Substitutions in an antibody Fv against a bacterial cofactor biosynthesis protein

The target is a bacterial dinitrogenase iron-molybdenum cofactor biosynthesis domain-containing protein.

Target sequence (its residues carry no prefix): MKIAIPIAGGTLCQHFGHCEQFALLDVDEAGGRVGAMSLHIPPPHEPGVLPKWLAELGVGLVIAGGMGQRAQAIFSEHGVKVVVGAQGGTPQEIAKAYLGGKLTTGPNACDH

Starting Fv (heavy chain H: and light chain L:, each numbered sequentially): VH: EVQLVESGGGLVQPGGSLRLSCAASGFTFSSSIMVWVRQAPGKGLEWVAFIASGGSKTYYADTMKGRFTISRDNSKNTLYLQMNSLRAEDTAVYYCTRDPWLDGGDLVWGQGTLVTVSS VL: DIQMTQSPSSLSASVGDRVTITCSASSSVPYNYWYQQKPGKSPKPWIYRTSNLQSGVPSRFSGSGSGTDFTLTISSLQPEDFATYYCQHESFHKWTFGQGTKVEIK

The predicted pose of the binder on its target:
Amino acid sequence: MKIAIPIAGGTLCQHFGHCEQFALLDVDEAGGRVGAMSLHIPPPHEPGVLPKWLAELGVGLVIAGGMGQRAQAIFSEHGVKVVVGAQGGTPQEIAKAYLGGKLTTGPNACDH
Amino acid sequence: EVQLVESGGGLVQPGGSLRLSCAASGFTFSSSIMVWVRQAPGKGLEWVAFIASGGSKTYYADTMKGRFTISRDNSKNTLYLQMNSLRAEDTAVYYCTRDPWLDGGDLVWGQGTLVTVSS
Amino acid sequence: DIQMTQSPSSLSASVGDRVTITCSASSSVPYNYWYQQKPGKSPKPWIYRTSNLQSGVPSRFSGSGSGTDFTLTISSLQPEDFATYYCQHESFHKWTFGQGTKVEIK
Repeated sequence: MKIAIPIAGGTLCQHFGHCEQFALLDVDEAGGRVGAMSLHIPPPHEPGVLPKWLAELGVGLVIAGGMGQRAQAIFSEHGVKVVVGAQGGTPQEIAKAYLGGKLTTGPNACDH
Repeated sequence: EVQLVESGGGLVQPGGSLRLSCAASGFTFSSSIMVWVRQAPGKGLEWVAFIASGGSKTYYADTMKGRFTISRDNSKNTLYLQMNSLRAEDTAVYYCTRDPWLDGGDLVWGQGTLVTVSS
Repeated sequence: DIQMTQSPSSLSASVGDRVTITCSASSSVPYNYWYQQKPGKSPKPWIYRTSNLQSGVPSRFSGSGSGTDFTLTISSLQPEDFATYYCQHESFHKWTFGQGTKVEIK
């Protein structure tokens, strides 16, 4: 199972749909480890394309700074969990903090 | 108010089949991930199956894999569990519930439906 | 897979006692959930994301913990609190329950 994190310049991109790449991290929850990371250039942004694409790559969780409610609903259609309000860091730092129960979150960056 | 009502339980012989239903009301069923959980008499809780809100993505506990099928009809606000090749160890009360994922709001479990597998 | 092990399996306590139930995960998890179940009834969601009380749960209940170790505490046990309590974790799509802790009248 994989965690996906949108990035720009090697760190969290605040807007899910406007990132340069997605970092996909292999996760071994039974061993408590973040494993291999791969970088993926997203397909062109169209409604529903990113959630479906990430689900097909085996993503079980997305951790983002901001994500609109429509995108969150499409992830739910594919059984992908979402954490919003992540505030920064490298993908490895964010995934490790999440697994250890140490990830702090702020407001959804896409909320007003 | 949020309600989940399971039905379709009963007595069935080993090797038999049964289809459980869960009628949902009071929340947006078509946006909800749904789960079946069971409890054998005098025992603890055991996860059975998970279905994404779109209905196409499903996951099962290893002991049910290949024998049970979770499905949903969003137009009827109904969750299903098709159980085939039933065994004595499948005897349990079966509950449906909404996956809570970070949300603490209007979460409820149904009252359960009893499945008894006996010769 | 992650196992959730509760301790104790059962306990006897008097009204007014402070009660602590522990739940240990086989490896670190981000948070856990707690459920209360009374005989003949369905489980009730009780505490979500480790420390957040579900609506209607009395303030004498609290949840805490991180990593592998989580607790449910009742600061002053009341007659309506005698029940079985289950801890639970969700790994993406898979749910894992502890074996339960039965709280009985002394």

Every structure and outcome here is a computational prediction, untested by experiment.

1. Q: In CDR-H2, H:Phe50 rests against the target's Gly79 and Lys81, while L:His89 in CDR-L3 grazes Glu29. Suppose someone swaps in H:F50M/L:H89F. Is that a predicted upgrade for binding? A: No, a large downgrade. No reliable bound structure emerges, so neither substitution can be singled out. The starting design remains the template, our best so far.

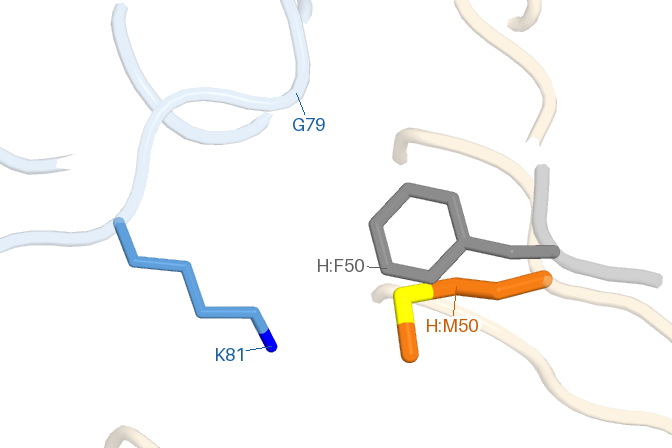
H:F50M near Gly79 and Lys81; close-ups show the old side chain in gray, the new in orange and target residues in blue. Dashes in these pictures mark polar contacts in a single prediction; a bond that most other predictions lack is treated as absent in the text.

2. Q: H:Ser31 in CDR-H1 hydrogen-bonds through its backbone to Ser76, and L:Pro30 in CDR-L1 touches Tyr98. Is predicted binding lower or higher after H:S31K/L:P30M? A: Higher, and both enter the template. H:Lys31 keeps the backbone bond, while L:Met30 reaches beyond Tyr98 to Gly101 and Leu103. Wider nonpolar coverage may outweigh the loss of L:Tyr31's bond to Tyr98 and some packing by H:Trp101, though neither substitution is tested alone.

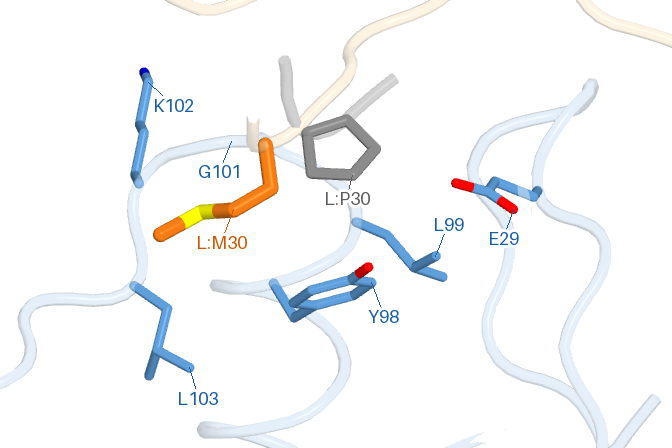
L:P30M beside Tyr98, Gly101 and Leu103.

3. Q: H:Ser53 in CDR-H2 hydrogen-bonds to Ser76 and Glu77, near the end of a target helix. Does H:S53G leave predicted binding better or worse than the template's? A: Better, so it stays. H:Gly53 bonds backbone to backbone with both residues, H:Lys31 trades its Ser76 bond for a salt bridge to Glu77, and H:Ile33 meets Ser76. Removing the side chain probably lets the loop seat more snugly.

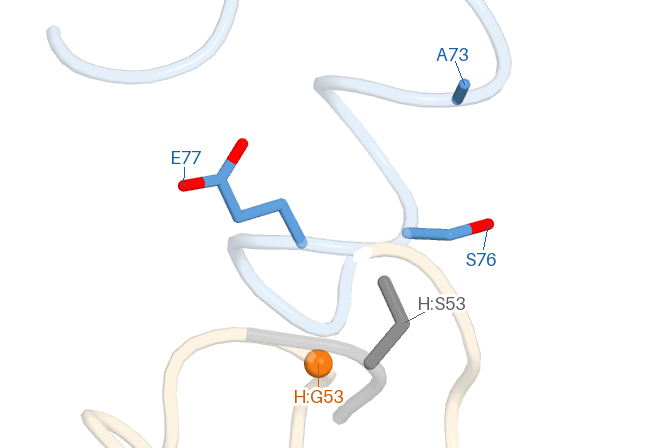
H:S53G beside Ala73, Ser76 and Glu77.

4. Q: H:Ala52 in CDR-H2 sits against His78, and L:Ser28 in CDR-L1 against Gly100. On the predictions, should H:A52H/L:S28T go into affinity maturation? A: No; it seems to undermine binding severely. The complex cannot be modelled with confidence. An imidazole ring may crowd the helix end, but the threonine could also contribute.

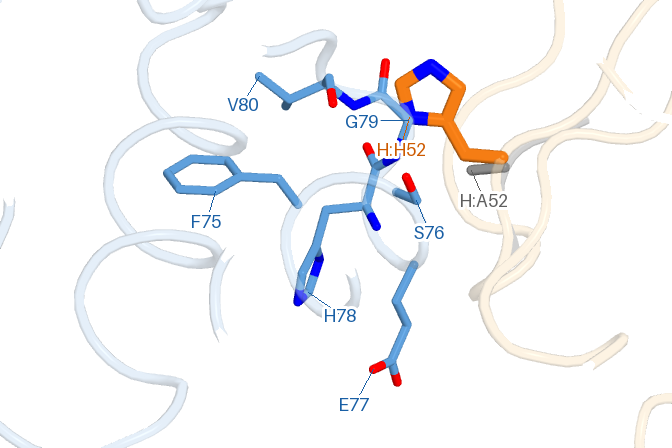
H:A52H overlaid on the template's pose, near Glu77, His78 and Gly79.

5. Q: H:Phe50 now touches just Gly79, and H:Ala52 still meets His78. Would H:F50R/H:A52V be an upgrade in modelled binding? A: No, a steep downgrade, without a dependable pose. Arginine might bring positive charge too near Lys81, and branched valine might not fit where alanine does.

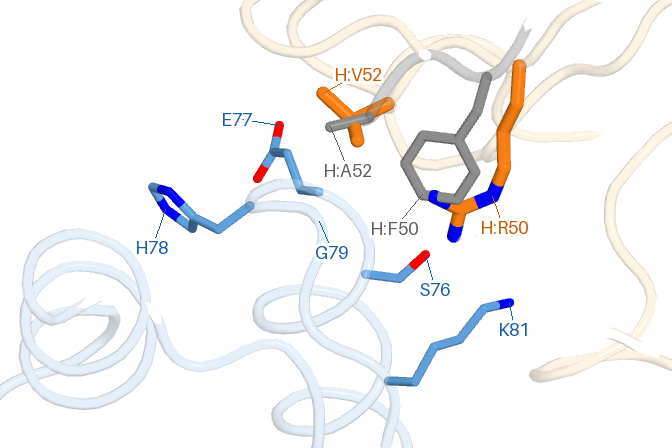
H:F50R/H:A52V near His78, Gly79 and Lys81.

6. Q: L:Ser27 in CDR-L1 touches Ala30 in a target loop and hydrogen-bonds to its backbone. Is computed binding lower or higher after L:S27I? A: Lower. Isoleucine lies against Glu29 and Ala30 but has no hydroxyl to keep the bond, and framework residue L:Ile2 loses touch with both. This loop seems to suit a small polar partner.

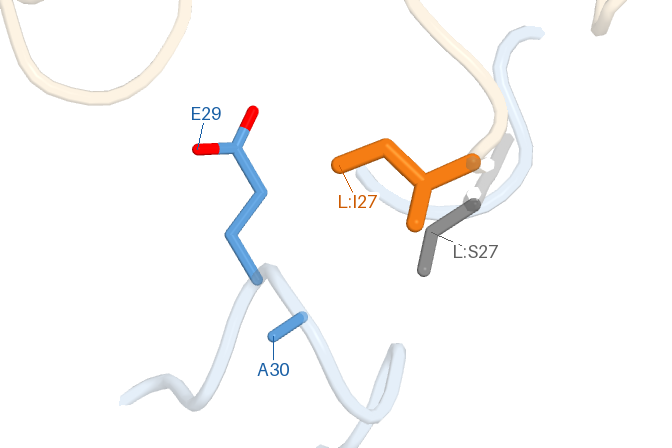
L:S27I beside Glu29 and Ala30.

7. Q: H:Gly53 bonds to the Ser76 and Glu77 backbone. L:Phe92 in CDR-L3 nestles among Met1, Ile3, Val27, Gly60 and Leu61, with a backbone bond to Lys81. Is predicted binding better or worse with H:G53M/L:F92M? A: Much worse, and no trustworthy complex results. Methionine may obstruct the close approach at H:53, fill the hydrophobic patch less well than a ring, or both.

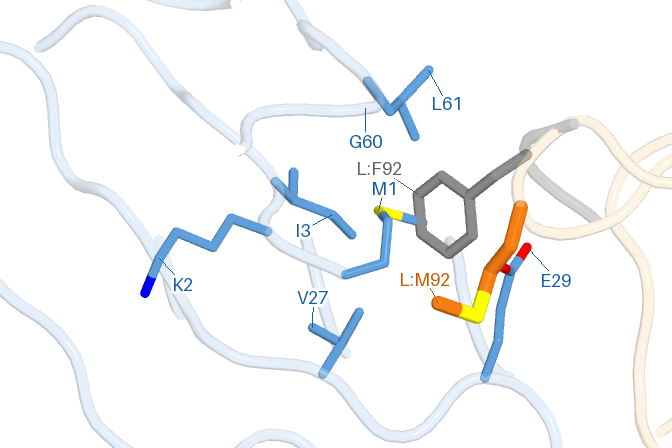
L:F92M among Met1, Ile3, Val27 and Leu61.

8. Q: Again H:Phe50 covers Gly79 and L:Phe92 fills the hydrophobic patch. Do the predictions support adopting H:F50P/L:F92Y? A: No; binding seems to suffer greatly. H:Pro50 makes no consistent target contact. L:Tyr92 retains Met1, Gly60 and the Lys81 bond but loses Ile3, Val27 and Leu61. Its hydroxyl may resist burial, and proline may also distort the heavy chain.

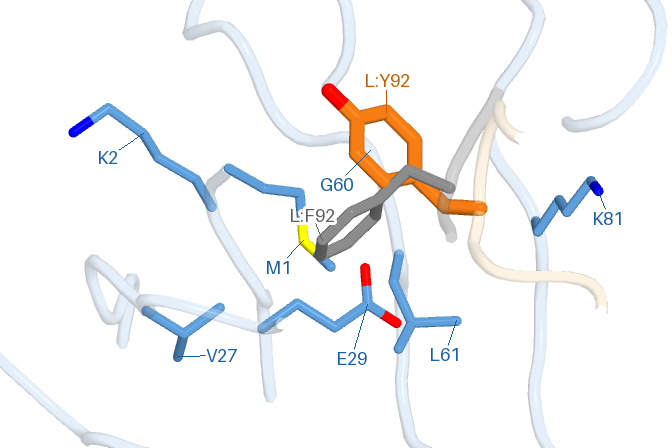
L:F92Y near Met1, Val27, Gly60 and Leu61.

9. Q: H:Lys31 touches Ala73 and forms a salt bridge with Glu77, while H:Tyr59 in CDR-H2 skims Met1. Suppose we introduce H:K31N/H:Y59D. Is that an expected upgrade for binding? A: No, a major downgrade. H:Asn31 keeps only Ala73, H:Asp59 finds no lasting partner, and L:Phe92 slips off Ile3 and Leu61. Losing the charge pair and loosening that hydrophobic contact could both matter.

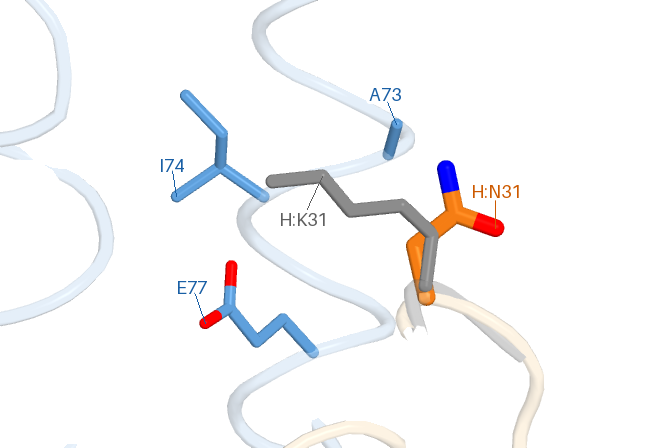
H:K31N beside Ala73, Ile74 and Glu77.

10. Q: H:Gly53 holds the helix backbone, and L:Met30 spans Tyr98, Gly101 and Leu103. Is modelled binding lower or higher after H:G53N/L:M30L? A: Far lower, with the pose left uncertain. Since even serine does worse than glycine at H:53, asparagine is a plausible cause, though leucine's shorter, branched shape cannot be cleared.

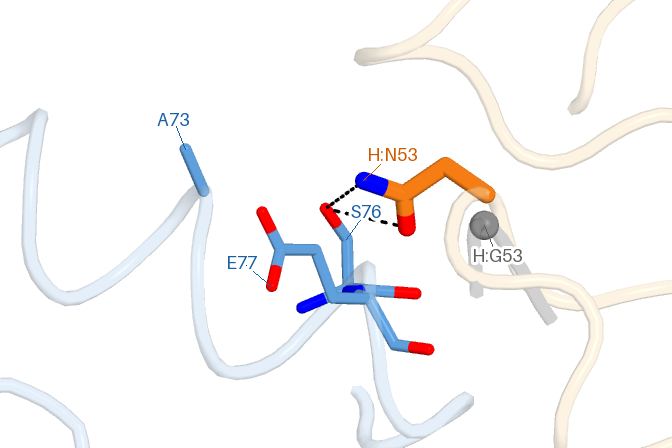
H:G53N near Ala73, Ser76 and Glu77.

11. Q: H:Ala52 contacts His78, and H:Gly54 in the same loop bonds backbone to backbone with Glu77. Does H:A52M/H:G54S make predicted binding better or worse? A: Far worse; no convincing bound arrangement appears. Both substitutions add bulk to a loop pressed against the helix, so crowding is a reasonable guess.

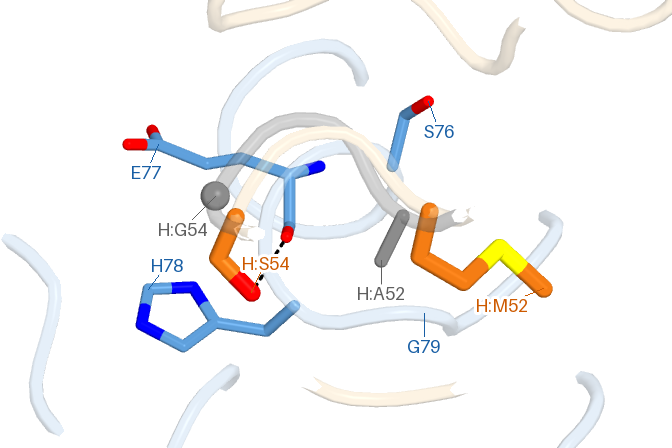
H:A52M/H:G54S near Ser76, Glu77 and His78.

12. Q: Take those same partners, His78 for H:Ala52 and Glu77 for H:Gly54. Going by the predictions, should H:A52G/H:G54Y be carried into maturation? A: No; it seems to weaken binding sharply. H:Tyr54 keeps the backbone bond, adds a hydrogen bond to Glu77 and leans on Glu77 and His78. Yet H:Gly52 only brushes the target, and H:Lys31 loses its salt bridge. The new contacts apparently cannot make up for those losses.

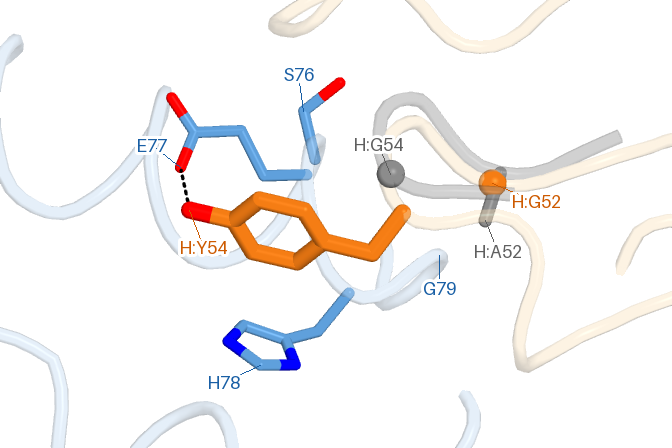
H:A52G/H:G54Y beside Glu77, His78 and Gly79.

13. Q: With H:Gly53 bonded to Ser76 and Glu77, and L:Met30 lying across Tyr98, Gly101 and Leu103, would H:G53K/L:M30Y upgrade computed binding? A: No, it is a large downgrade, and the binder cannot be placed reliably. Lysine might complement Glu77's charge, but H:53 probably lacks room for it. The rigid tyrosine may also fit poorly.

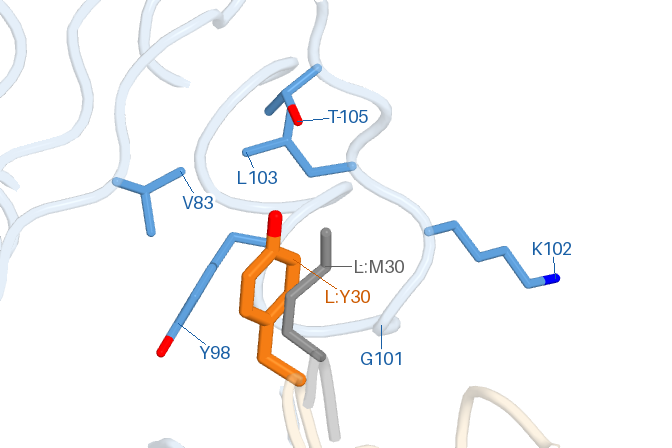
L:M30Y near Tyr98, Gly101 and Leu103.

14. Q: H:Gly54 bonds to the Glu77 backbone, and L:Glu90 in CDR-L3 forms a salt bridge with Lys81 on a target strand. Is predicted binding lower or higher after H:G54T/L:E90Y? A: Lower. H:Thr54 preserves its backbone bond and adds contact with Glu77, while L:Tyr90 merely grazes Glu29 and Lys81. The missing salt bridge is the likelier cost, although the pairing leaves that unproven.

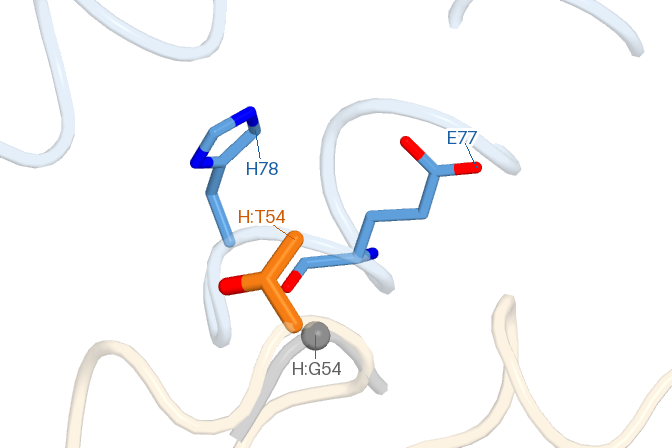
H:G54T beside Glu77 and His78.

15. Q: H:Lys57 in CDR-H2 just reaches Ala55 and His78, and L:Ser28 rests on Gly100. Does H:K57R/L:S28G leave modelled binding better or worse? A: Better, and both join the template. H:Arg57 hydrogen-bonds to the backbone of Ala55, Val59 and Gly79, a job suited to its broad guanidinium group. L:Gly28 hardly meets the target, but framework residue L:Gly67 gains a backbone bond with Gly101, perhaps through a closer approach. Either substitution could be responsible.

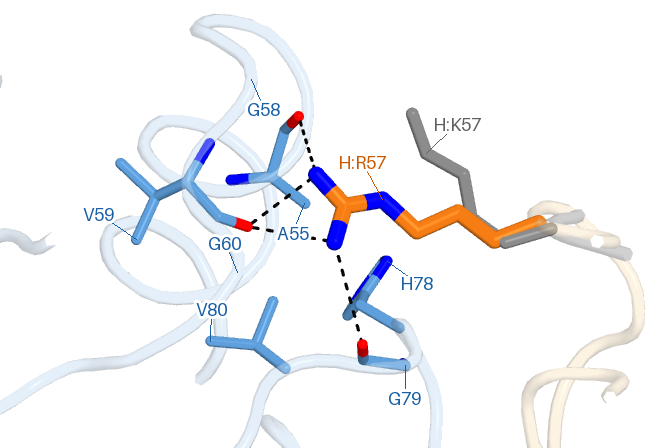
H:K57R near Ala55, Val59 and Gly79.

16. Q: H:Lys31 lies against Glu77 and pairs with its charge. Do the predictions recommend H:K31H for maturation? A: It is optional; binding seems about unchanged, and the template keeps lysine. H:His31 hydrogen-bonds to Glu77 and touches Ala73, suggesting that these contacts can stand in for the salt bridge.

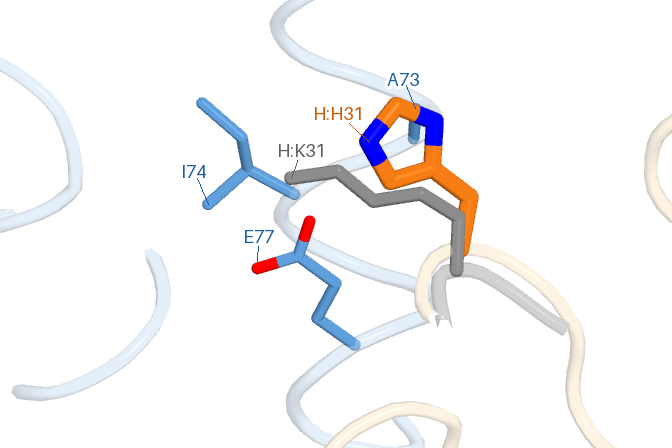
H:K31H beside Ala73, Ile74 and Glu77.

17. Q: H:Arg57 bonds to the backbone of Ala55, Val59 and Gly79, and L:Ser91 in CDR-L3 hydrogen-bonds to Glu29. Suppose someone tries H:R57D/L:S91R. Is that a predicted upgrade for binding? A: No, a severe downgrade, and the binder shifts position. H:Asp57 only skims His78, while L:Arg91 leaves Glu29 for the Leu99 backbone. A carboxylate cannot donate hydrogen bonds to carbonyls, and the long arginine may push the light chain aside.

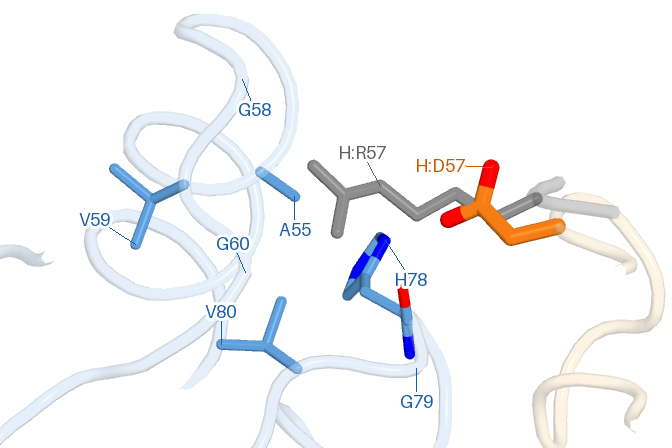
H:R57D near Ala55, Val59, His78 and Gly79.

18. Q: H:Arg57 has those same backbone partners, and H:Leu102 in CDR-H3 touches Gln72. Is expected binding lower or higher after H:R57K/H:L102Q? A: Neither; it is essentially the same, so the template stands. H:Lys57 gives up arginine's bonds, while H:Gln102 hydrogen-bonds to Gln72 and the Val82 backbone. Gain may offset loss, or arginine may matter less than its contacts suggest.

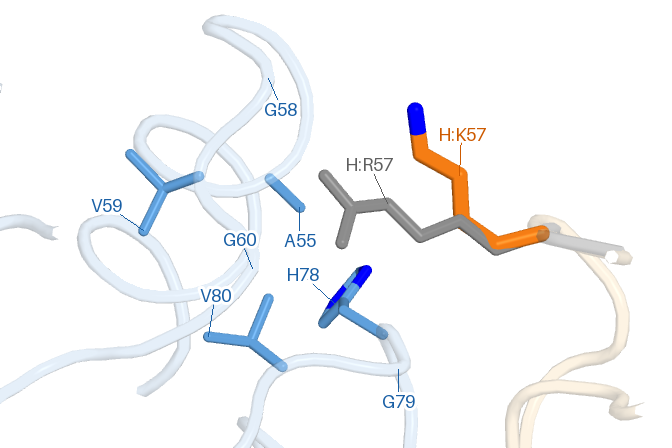
H:R57K near Ala55, Val59, His78 and Gly79.

The best design overall is the template from step 15, carrying H:S31K/H:S53G/H:K57R/L:S28G/L:P30M. It is predicted to bind far better than the starting Fv, with a confidently modelled interface.

Final sequence: VH: EVQLVESGGGLVQPGGSLRLSCAASGFTFSKSIMVWVRQAPGKGLEWVAFIAGGGSRTYYADTMKGRFTISRDNSKNTLYLQMNSLRAEDTAVYYCTRDPWLDGGDLVWGQGTLVTVSS VL: DIQMTQSPSSLSASVGDRVTITCSASSGVMYNYWYQQKPGKSPKPWIYRTSNLQSGVPSRFSGSGSGTDFTLTISSLQPEDFATYYCQHESFHKWTFGQGTKVEIK

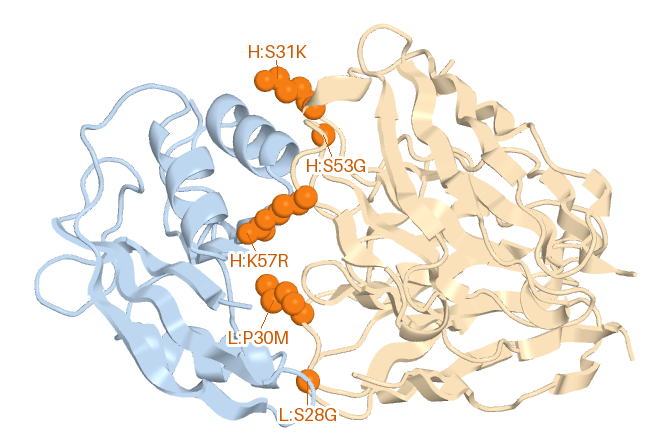
The final complex, with the target pale blue, the binder pale orange and side chains that differ from the start as orange spheres.

What does this target want from a binder? The predictions favor small residues against the helix end at Ser76 to His78: glycine at H:53, the only substitution that helps on its own, flanked by H:Ala52 and H:Gly54. They favor lysine or histidine at H:31 facing Glu77, and acidic partners for Lys81, supplied by H:Asp99 and L:Glu90. Arginine at H:57 suits the backbone around Ala55, Val59 and Gly79, though lysine does about as well when paired with H:Gln102.

On the nonpolar surfaces, the favored design places L:Phe92 among Met1, Ile3, Val27 and Leu61, L:Met30 across Tyr98 and Leu103, and H:Phe50 over Gly79. H:Trp101, never varied, covers Lys81, Val83 and Tyr98. Serines at L:27 and L:91 provide hydrogen bonds to Glu29.

The predictions argue against bulk at H:52 to H:54, isoleucine at L:27, an acid at H:57, replacing H:Phe50 or L:Phe92, and giving up the salt bridge at L:90. Apart from L:S27I and the comparison of serine with glycine at H:53, these cautions rest on paired substitutions, so each position's share remains uncertain.